# Stepwise mutation of an antibody Fv against a thioesterase-like protein

The target was the fluoroacetyl-CoA-specific thioesterase-like domain-containing protein from Mycosphaerellales.

Target sequence: MAGGQLKDGTTLTSHFKVLESDLASVVSPDPTDVHARVLATPRVIAFMEMVSARMLVPHLAPGQLSVGVKVDDMTHSAATQVGKEVSVTATFLRKEGKKFLFDVVAADGAGEIGKARHERAIVDEERLMSGARKRAAGGSKI

Starting Fv, numbered sequentially along each chain: VH: EVQLVESGGGLVKPGGSLKLSCAASGFTFSKYDMSWVRQTPEKRLEWVAMIEGKNGKKYYPDSVKGRFTISRDNAKNTLYLQMSSLRSEDTAMYYCARGKTGLIFDYWGQGTLVTVSS VL: DIQMTQSPASQSASLGESVTITCLASQTIDLWLAWYQQKPGKSPQLLIYAANSLADGVPSRFSGSGSGTKFSFKISSLQAEDFVSYYCQQAFSYSTTFGGGTKLEIK

Predicted starting complex, target first:
């Protein structure tokens, strides 16, 4: 059963220590880009996806995985320095068709630093990879 | 219907060996991670071994590592546990268990009793 | 290894009452918590997985809650067949571990 028993309102909180690899300067290493030594927005999004995906893993059948479909209304409203802890709480809102909808909030020791809506789908890995190969083959016709 | 049927239990002396079997039916055996879980006379549940469906990788707790070997024959839909250097603390009911996802066990066999005694 | 502290070890209750059993994990296990029922002379049976999801065919009087390190299992409106043993299990790590069990007895 592809996640059909995940209950509306279920929450999960995970904690992430901000590493050097999470900093904006490392995510965009071009020397002409100017970045502060703070947690990069793409890494906040990655943490949000990770927590949401973790909620679905116990519901996967053999050969299944979840994939990110959409991130909506993403805000990153405060900076967090290296070495500080970020907590990310995902709330499963509901299933709409094949999509699993989440509200996700990130916070550090000083308060909320970001939020988003996130959608994931459960897919068969072999079908996913077959589709990717098929698209690549069709793209060569240009 | 999923069915798991263990066999091969019995009385064995310390230092001895025993091989358990679990016949599986009602599902695509090769897709599922399979485990052995034992229940001691004190009613404690202890995981003993796991073998992955996909890669055949094997995992053991330190208490049995080096003494027990889990294996599977996907053509025969059968799981095995080879036990050696048996000790009195290995006395337990041994269950075959199917992993729903990883180490969450949605189906269990009836168990086979192993008694290690002088 | 992740230690699972299950309480109480035994509990008396009457038909129709509700009971709650608790498991504490020594570190976060996210939602990777399962509850099993074991009747005398039988193998364990999965009741709840992923902390709060009922396994197929399990009556709705059984429920689970919690995440992280503290988890609860509740039976509402106890039936005669419910006076058996219950175990929690963390499946977060490859070295899965079980709680010590709770025997539920009729008063």
């Amino acid at each position: 059963m592809a996640g059909g028993q995940l209950k509306d309102g279920t929450t999960l909180t995970s904690h992430f220590k901000v590493l050097e690899s999470d900093l904006a300067s490392v995510v965009s290493p071009d020397p002409t880009d100017v970045h502060a030594r703070v947690l990069a927005t793409p890494r906040v999004i990655a943490f949000m996806e990770m927590v949401s995906a973790r909620m679905l893993v116990p519901h996967l059948a053999p050969g299944q995985l979840s994939v990110g479909v959409k991130v909506d209304d993403m805000t990153h409203s405060a900076a967090t320095q290296v070495g500080k802890e970020v907590s990310v709480t995902a709330t499963f809102l509901r299933k709409e068709g094949k999509k699993f909808l989440f509200d996700v909030v990130a916070a550090d020791g000083a308060g909320e630093i970001g939020k988003a809506r996130h959608e994931r789908a459960i897919v068969d890995e072999e079908r996913l990879m077959s589709g990717a190969r098929k698209r690549a083959a069709g793209g060569s016709k240009i | 219907e999923v069915q798991l049927v263990e066999s091969g239990g019995g009385l064995v002396k310390p230092g001895g060996s025993l091989k358990l079997s679990c016949a599986a039916s009602g599902f695509t055996f090769s897709k599922y991670d399979m485990s052995w879980v034992r229940q001691t006379p004190e009613k404690r549940l202890e995981w003993v071994a796991m073998i992955e469906g996909k890669n055949g990788k094997k995992y053991y707790p330190d208490s049995v590592k080096g003494r027990f070997t889990i294996s599977r024959d996907n053509a025969k839909n059968t799981l095995y546990l080879q036990m050696s250097s048996l000790r009195s603390e290995d006395t337990a009911m041994y269950y075959c268990a199917r992993g729903k996802t990883g180490l969450i066990f949605d189906y269990w066999g009836q168990g086979t009793l192993v008694t290690v005694s002088s | 290894d992740i230690q699972m502290t299950q309480s109480p070890a035994s509990q008396s209750a009457s038909l129709g009452e509700s009971v709650t059993i608790t498991c504490l994990a020594s570190q976060t296990i996210d939602l990777w918590l399962a509850w099993y029922q074991q009747k005398p002379g039988k193998s364990p049976q999965l009741l709840i997985y992923a902390a709060n999801s009922l396994a197929d065919g399990v009556p709705s009087r059984f429920s689970g809650s919690g995440s992280g390190t503290k988890f609860s299992f509740k039976i509402s409106s106890l039936q005669a067949e419910d006076f058996v043993s219950y175990y929690c299990q963390q499946a977060f790590s490859y070295s899965t571990t079980f709680g010590g069990g709770t025997k539920l007895e009729i008063k």

All structures and binding outcomes described here were predicted by computation rather than measured.

## Step 1. Heavy Lys31

Heavy lysine 31, which grazed target Pro62 from CDR-H1, was mutated to methionine. Predicted affinity fell sharply, and the starting design remained the incumbent. The variant could not be placed reliably on the target, a loss that so marginal a contact did not explain.

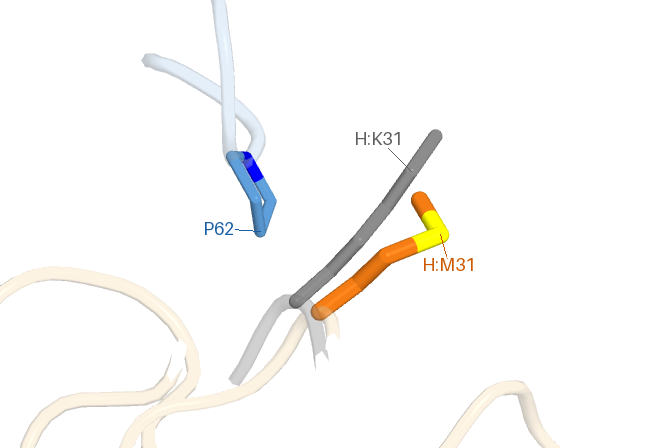
Heavy lysine 31 to methionine, overlaid on the earlier pose near target Pro62, with the old side chain gray, the new one orange and target residues blue. Each close-up shows one of several predicted models, with close polar atoms joined by dashes; a bond that most other predictions lack is treated as absent in the text.

## Step 2. Heavy Tyr32

Heavy tyrosine 32, which rested against target Pro62, was changed to leucine. This was predicted to diminish binding greatly and was discarded. No dependable complex emerged. Tyrosine rings stack well on proline, and leucine may have been a poor substitute in shape and reach.

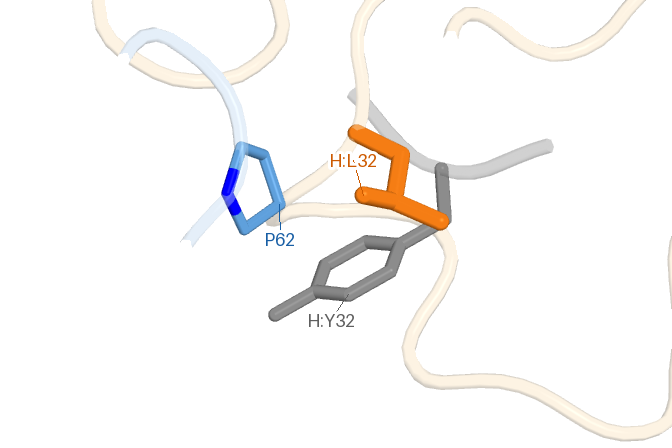
Heavy tyrosine 32 to leucine, beside target Pro62.

## Step 3. Light Ala50 and Asp56

In CDR-L2, light alanine 50 was mutated to valine and aspartate 56 to glutamate. Ala50 lay against the target helix at Pro58 and His59, whereas Asp56 only brushed target Met1. The pair was predicted to be very harmful and was dropped. The binding mode became uncertain. Branched valine may have crowded the helix, although its effect was not isolated.

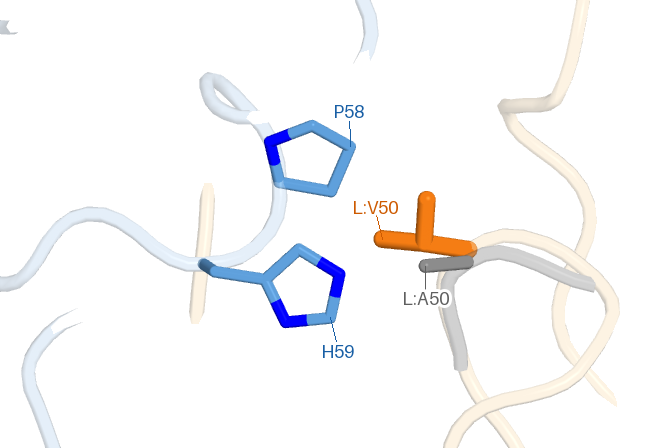
Light alanine 50 to valine, overlaid on the earlier pose with target Pro58 and His59.

## Step 4. Heavy Tyr32 and Lys100, light Ser53

This step changed heavy tyrosine 32 to phenylalanine, heavy lysine 100 to glutamate and light serine 53 to leucine. On the target, Tyr32 contacted Pro62, Lys100 skimmed Leu60 and Pro62, and Ser53 hydrogen-bonded to the Gln5 backbone. Predicted affinity fell far below the incumbent's, and no reliable pose was found. Leucine's side chain cannot make serine's hydrogen bond, but the lost tyrosine hydroxyl or the charge reversal could also have mattered.

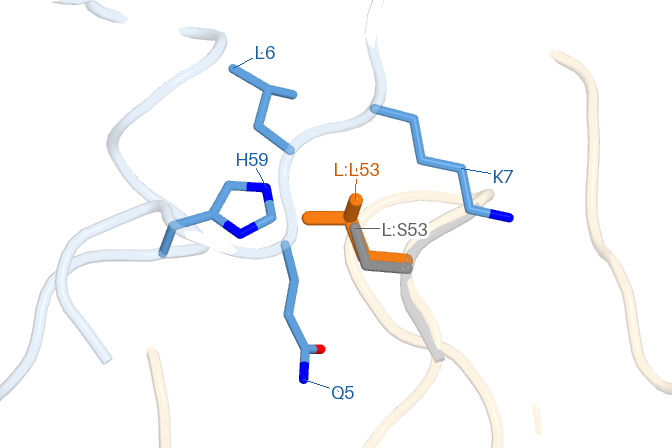
Light serine 53 to leucine, overlaid on the earlier pose with target Gln5, Leu6, Lys7 and His59.

## Step 5. Heavy Leu103, light Asn52 and Leu54

Heavy leucine 103 was mutated to asparagine, light asparagine 52 to threonine and light leucine 54 to histidine. Asn52 leaned on target Lys7 and hydrogen-bonded to target Thr10, Leu54 grazed target Gln5, and Leu103 had no lasting contact. The set was predicted to diminish binding severely and was rejected. New contacts could not be assigned, but the shorter threonine may have failed to reach Thr10.

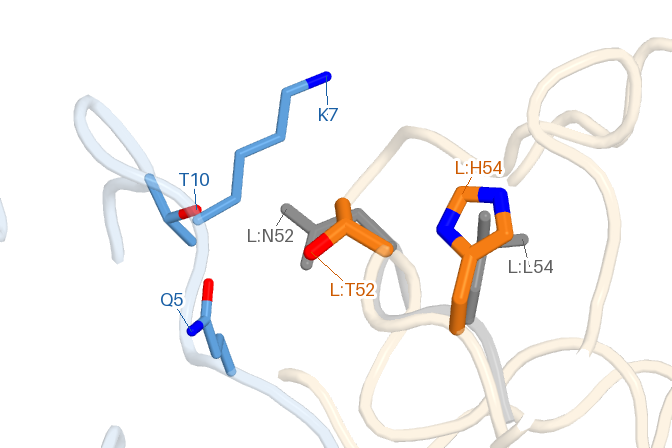
Light asparagine 52 to threonine and leucine 54 to histidine, with target Gln5, Lys7 and Thr10.

## Step 6. Light Thr96

Light threonine 96, a CDR-L3 residue with no persistent target contact, was changed to serine. Predicted affinity rose, and the variant became the incumbent. Serine also stayed clear of the target, so contacts did not explain the gain. Removing a methyl group may have eased packing among the antibody's own loops.

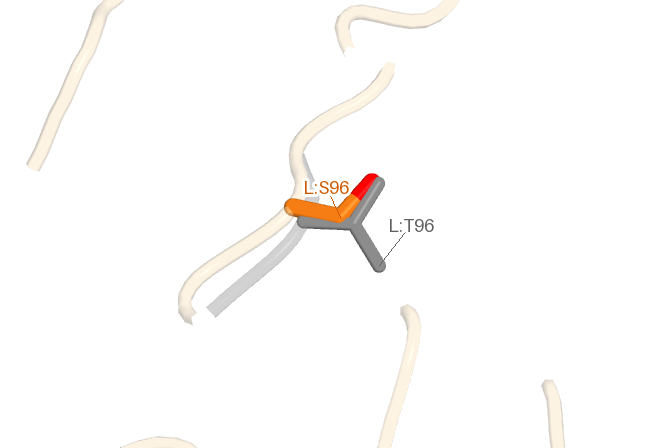
Light threonine 96 to serine, with no target residue near enough to be drawn.

## Step 7. Heavy Thr101, light Asn52 and Ala55

The mutations were heavy threonine 101 to aspartate, light asparagine 52 to tyrosine and light alanine 55 to methionine. Thr101, in CDR-H3, hydrogen-bonded to the backbone of target Val57 and pressed on Pro58. Asn52 engaged target Lys7 and Thr10, while Ala55 made no stable contact. Predicted affinity fell steeply, leaving the incumbent in place. The complex was poorly defined. Aspartate cannot replace a hydroxyl as a hydrogen-bond donor, and tyrosine may have been too bulky for the asparagine's site.

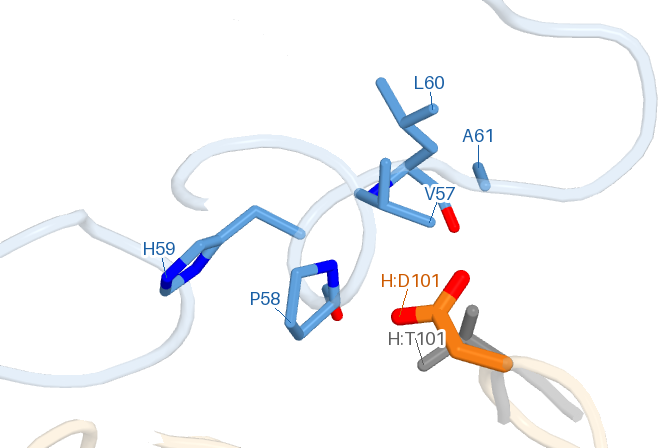
Heavy threonine 101 to aspartate, overlaid on the earlier pose with target Val57 through Ala61.

## Step 8. Heavy Tyr32, light Tyr49 and Ser53

Heavy tyrosine 32 was changed to glutamate, light tyrosine 49 to phenylalanine and light serine 53 to aspartate. The old residues contacted target Pro62, His59 and the Gln5 backbone, respectively. Together the mutations were predicted to be highly harmful, and none was kept. With no trustworthy pose, the cause stayed open. Losing the ring beside Pro62 or the hydroxyl beside Gln5 were plausible explanations.

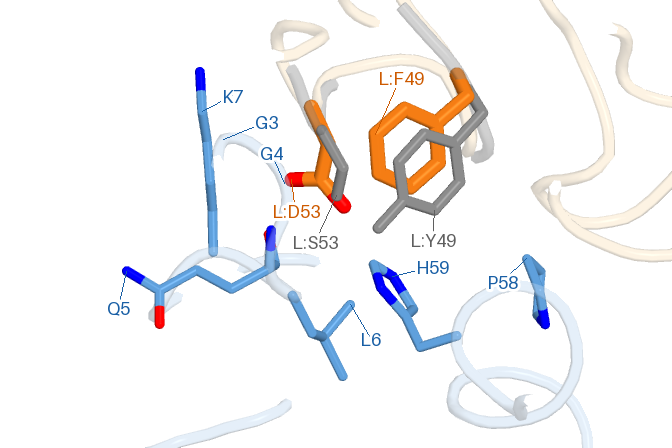
Light serine 53 to aspartate and tyrosine 49 to phenylalanine, with target Gly3 through Lys7, Pro58 and His59.

## Step 9. Heavy Lys31 and Asn55, light Leu54

This step changed heavy lysine 31 to isoleucine, heavy asparagine 55 to glycine and light leucine 54 to aspartate. Lys31 brushed target Pro62, and the other two had no consistent contact in the incumbent. The combination was predicted to boost binding and was carried forward.

Light Asp54 formed a salt bridge with target Lys7 and a backbone-to-backbone hydrogen bond with target Gly4. Light Asn52 gained a backbone hydrogen bond to Lys7, while light Ala50 lost contact with target His59. Heavy Ile31 still only brushed Pro62, and heavy Gly55 made no lasting contact. Charge pairing with the target's N-terminal loop was a likely contributor, though no variant tested it alone.

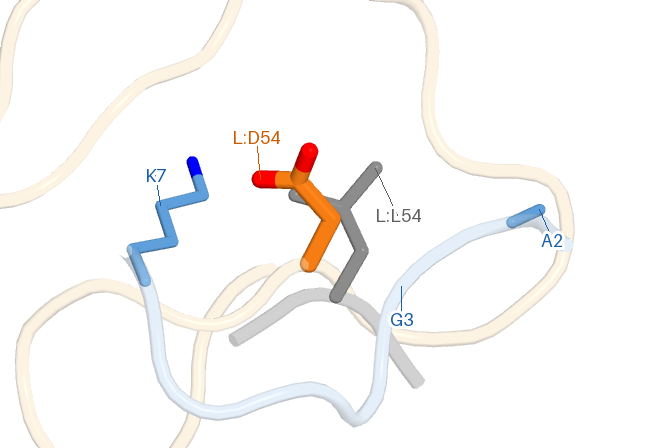
Light leucine 54 to aspartate, with target Ala2, Gly3 and Lys7.

## Step 10. Heavy Ile104, light Tyr49

Heavy isoleucine 104 was mutated to phenylalanine and light tyrosine 49 to tryptophan. Ile104 had no stable contact. Tyr49, a framework residue, lay against target Gly4 and His59 and hydrogen-bonded to the Gly4 backbone. The pair was predicted to be helpful and entered the incumbent.

Trp49 gave up the Gly4 bond and rested on target Gln5 and His59, while Phe104 just reached target Pro58. Heavy Thr101 gained a hydrogen bond to the Pro58 backbone, and light Ser67 met target Leu12. The larger aromatic side chains may together have seated the antibody more snugly around the helix.

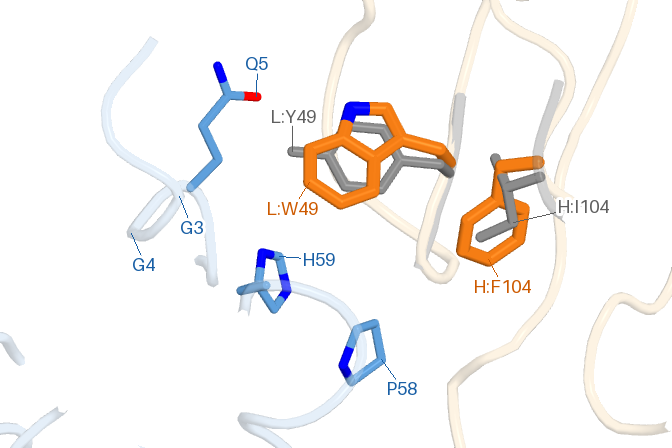
Light tyrosine 49 to tryptophan and heavy isoleucine 104 to phenylalanine, with target Gly4, Gln5, Pro58 and His59.

## Step 11. Light Asp30, Leu31 and Asp54

In the light chain, aspartate 30 was changed to leucine, leucine 31 to isoleucine and aspartate 54 to glutamate. On the target, Asp30 contacted Leu12, Leu31 spanned strand residue Thr10 and helix residue Met55, and Asp54 paired with Lys7. A large fall in predicted affinity ruled the variant out, and its placement was unreliable. Isoleucine preserved hydrophobicity and glutamate preserved charge, so shape or length may have mattered, as may the charge lost at position 30.

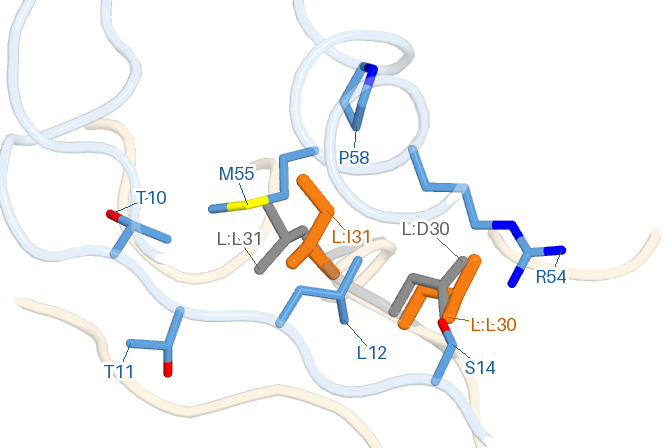
Light leucine 31 to isoleucine and aspartate 30 to leucine, overlaid on the earlier pose with target Thr10, Leu12, Arg54 and Met55.

## Step 12. Heavy Thr101, light Leu31

Heavy threonine 101 was mutated to tyrosine and light leucine 31 to valine. Thr101 touched target Pro58 and bonded to its backbone, and Leu31 lay on target Thr10 and Met55. The mutations were predicted to diminish binding markedly, so the incumbent stood. No clear binding mode remained. Tyrosine may have been too large for the helix end, or valine too short to bridge strand and helix.

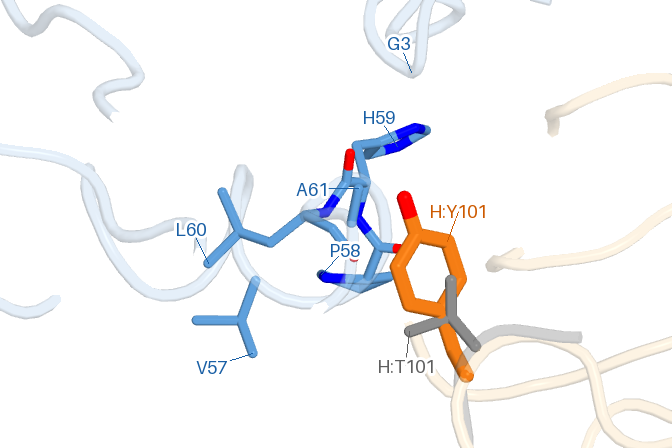
Heavy threonine 101 to tyrosine, overlaid on the earlier pose with target Gly3 and Val57 through Ala61.

## Step 13. Light Leu31

Light leucine 31, the CDR-L1 partner of target Thr10 and Met55, was changed to phenylalanine. This single mutation was predicted to be very harmful and was not retained. Although no credible complex was obtained, the result suggested that hydrophobicity alone was insufficient and that a rigid ring fitted this site poorly.

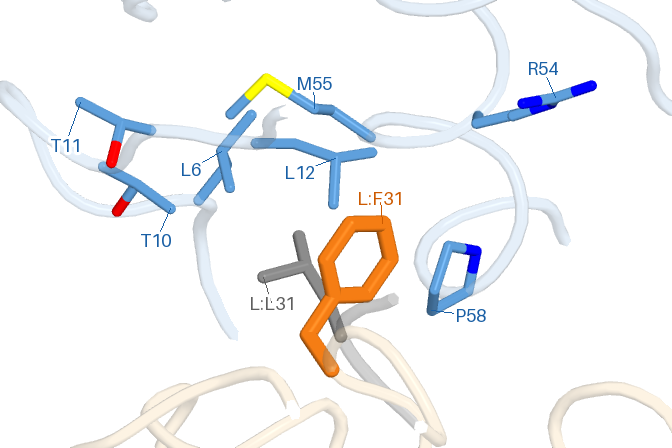
Light leucine 31 to phenylalanine, with target Thr10, Leu12, Met55 and Pro58.

## Step 14. Light Trp49 and Ser53

Light tryptophan 49 was returned to tyrosine, and light serine 53 was mutated to asparagine. Trp49 contacted target Gln5 and His59, and Ser53 bonded to the Gln5 backbone. Predicted affinity fell, and the incumbent was kept.

Asn53 preserved the hydrogen bond and added contact with His59. However, Tyr49 only skimmed target Gly4, Gln5 and His59, and light Ser67 lost its packing against target Leu12. Looser packing by the smaller ring was the likelier cause, though the two mutations were not separated.

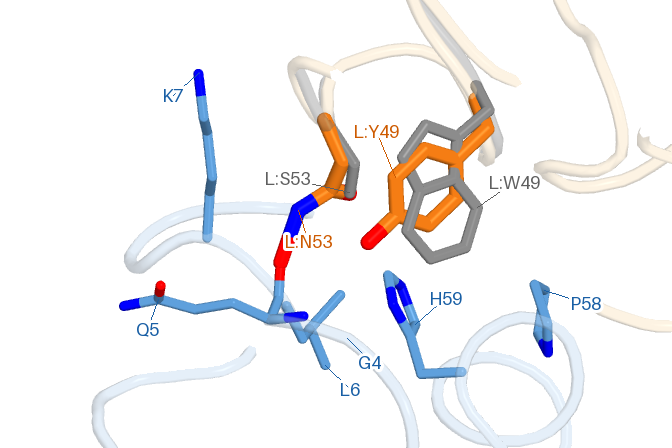
Light serine 53 to asparagine and tryptophan 49 to tyrosine, with target Gly4, Gln5 and His59.

## Step 15. Light Leu31, Ser53 and Asp56

Light leucine 31 was changed to glycine, serine 53 to alanine and aspartate 56 to glutamate. Leu31 contacted target Thr10 and Met55, Ser53 bonded to the target Gln5 backbone, and Asp56 grazed Gln5. The set was predicted to diminish binding greatly and was discarded. The pose was indeterminate, possibly because both a packing side chain and a bonding hydroxyl had been removed.

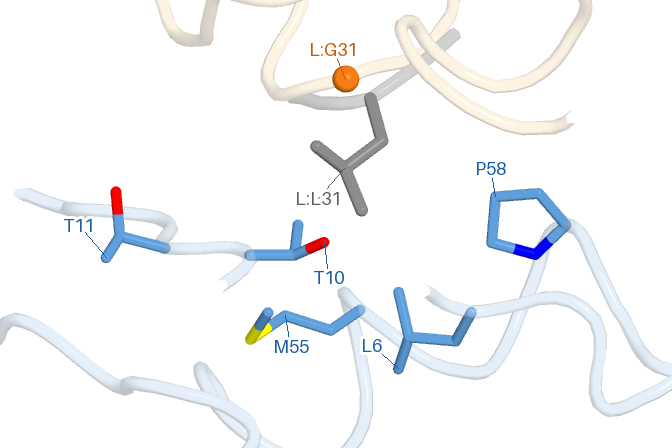
Light leucine 31 to glycine, overlaid on the earlier pose with target Leu6, Thr10, Met55 and Pro58.

## Final design and target preferences

The best design was the incumbent from step 10, which was predicted to bind far better than the start through a confidently modelled interface. It carried heavy Ile31, Gly55 and Phe104 and light Trp49, Asp54 and Ser96.

Final sequence: VH: EVQLVESGGGLVKPGGSLKLSCAASGFTFSIYDMSWVRQTPEKRLEWVAMIEGKGGKKYYPDSVKGRFTISRDNAKNTLYLQMSSLRSEDTAMYYCARGKTGLFFDYWGQGTLVTVSS VL: DIQMTQSPASQSASLGESVTITCLASQTIDLWLAWYQQKPGKSPQLLIWAANSDADGVPSRFSGSGSGTKFSFKISSLQAEDFVSYYCQQAFSYSSTFGGGTKLEIK

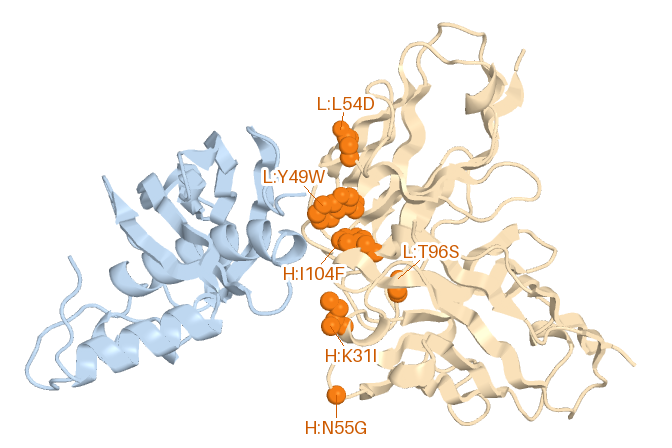
The final complex, with the target pale blue, the binder pale orange and side chains that differ from the start as orange spheres.

The predictions favored a binder that held the target's N-terminal loop, adjoining strand and Pro58 helix mainly through the light chain. Along the helix, they favored large aromatics at light Trp32 and Trp49, a small residue at light Ala50 and a compact hydrogen-bond donor at heavy Thr101. Leucine was preferred at light position 31, between strand and helix. The loop and strand suited polar light-chain partners: Ser53 for the Gln5 backbone, Asn52 for Lys7 and Thr10, acidic Asp54 for Lys7, and Ser67 for the Thr11 backbone, with Asp30 and Ser67 against Leu12.

The clearest mutations to avoid, each predicted to be harmful alone, were light leucine 31 to phenylalanine, heavy tyrosine 32 to leucine and heavy lysine 31 to methionine. The predictions also disfavored enlarging light Ala50, replacing heavy Thr101 or light Asn52 or Ser53, and shortening or reshaping light Leu31, although that evidence came only from combined mutations.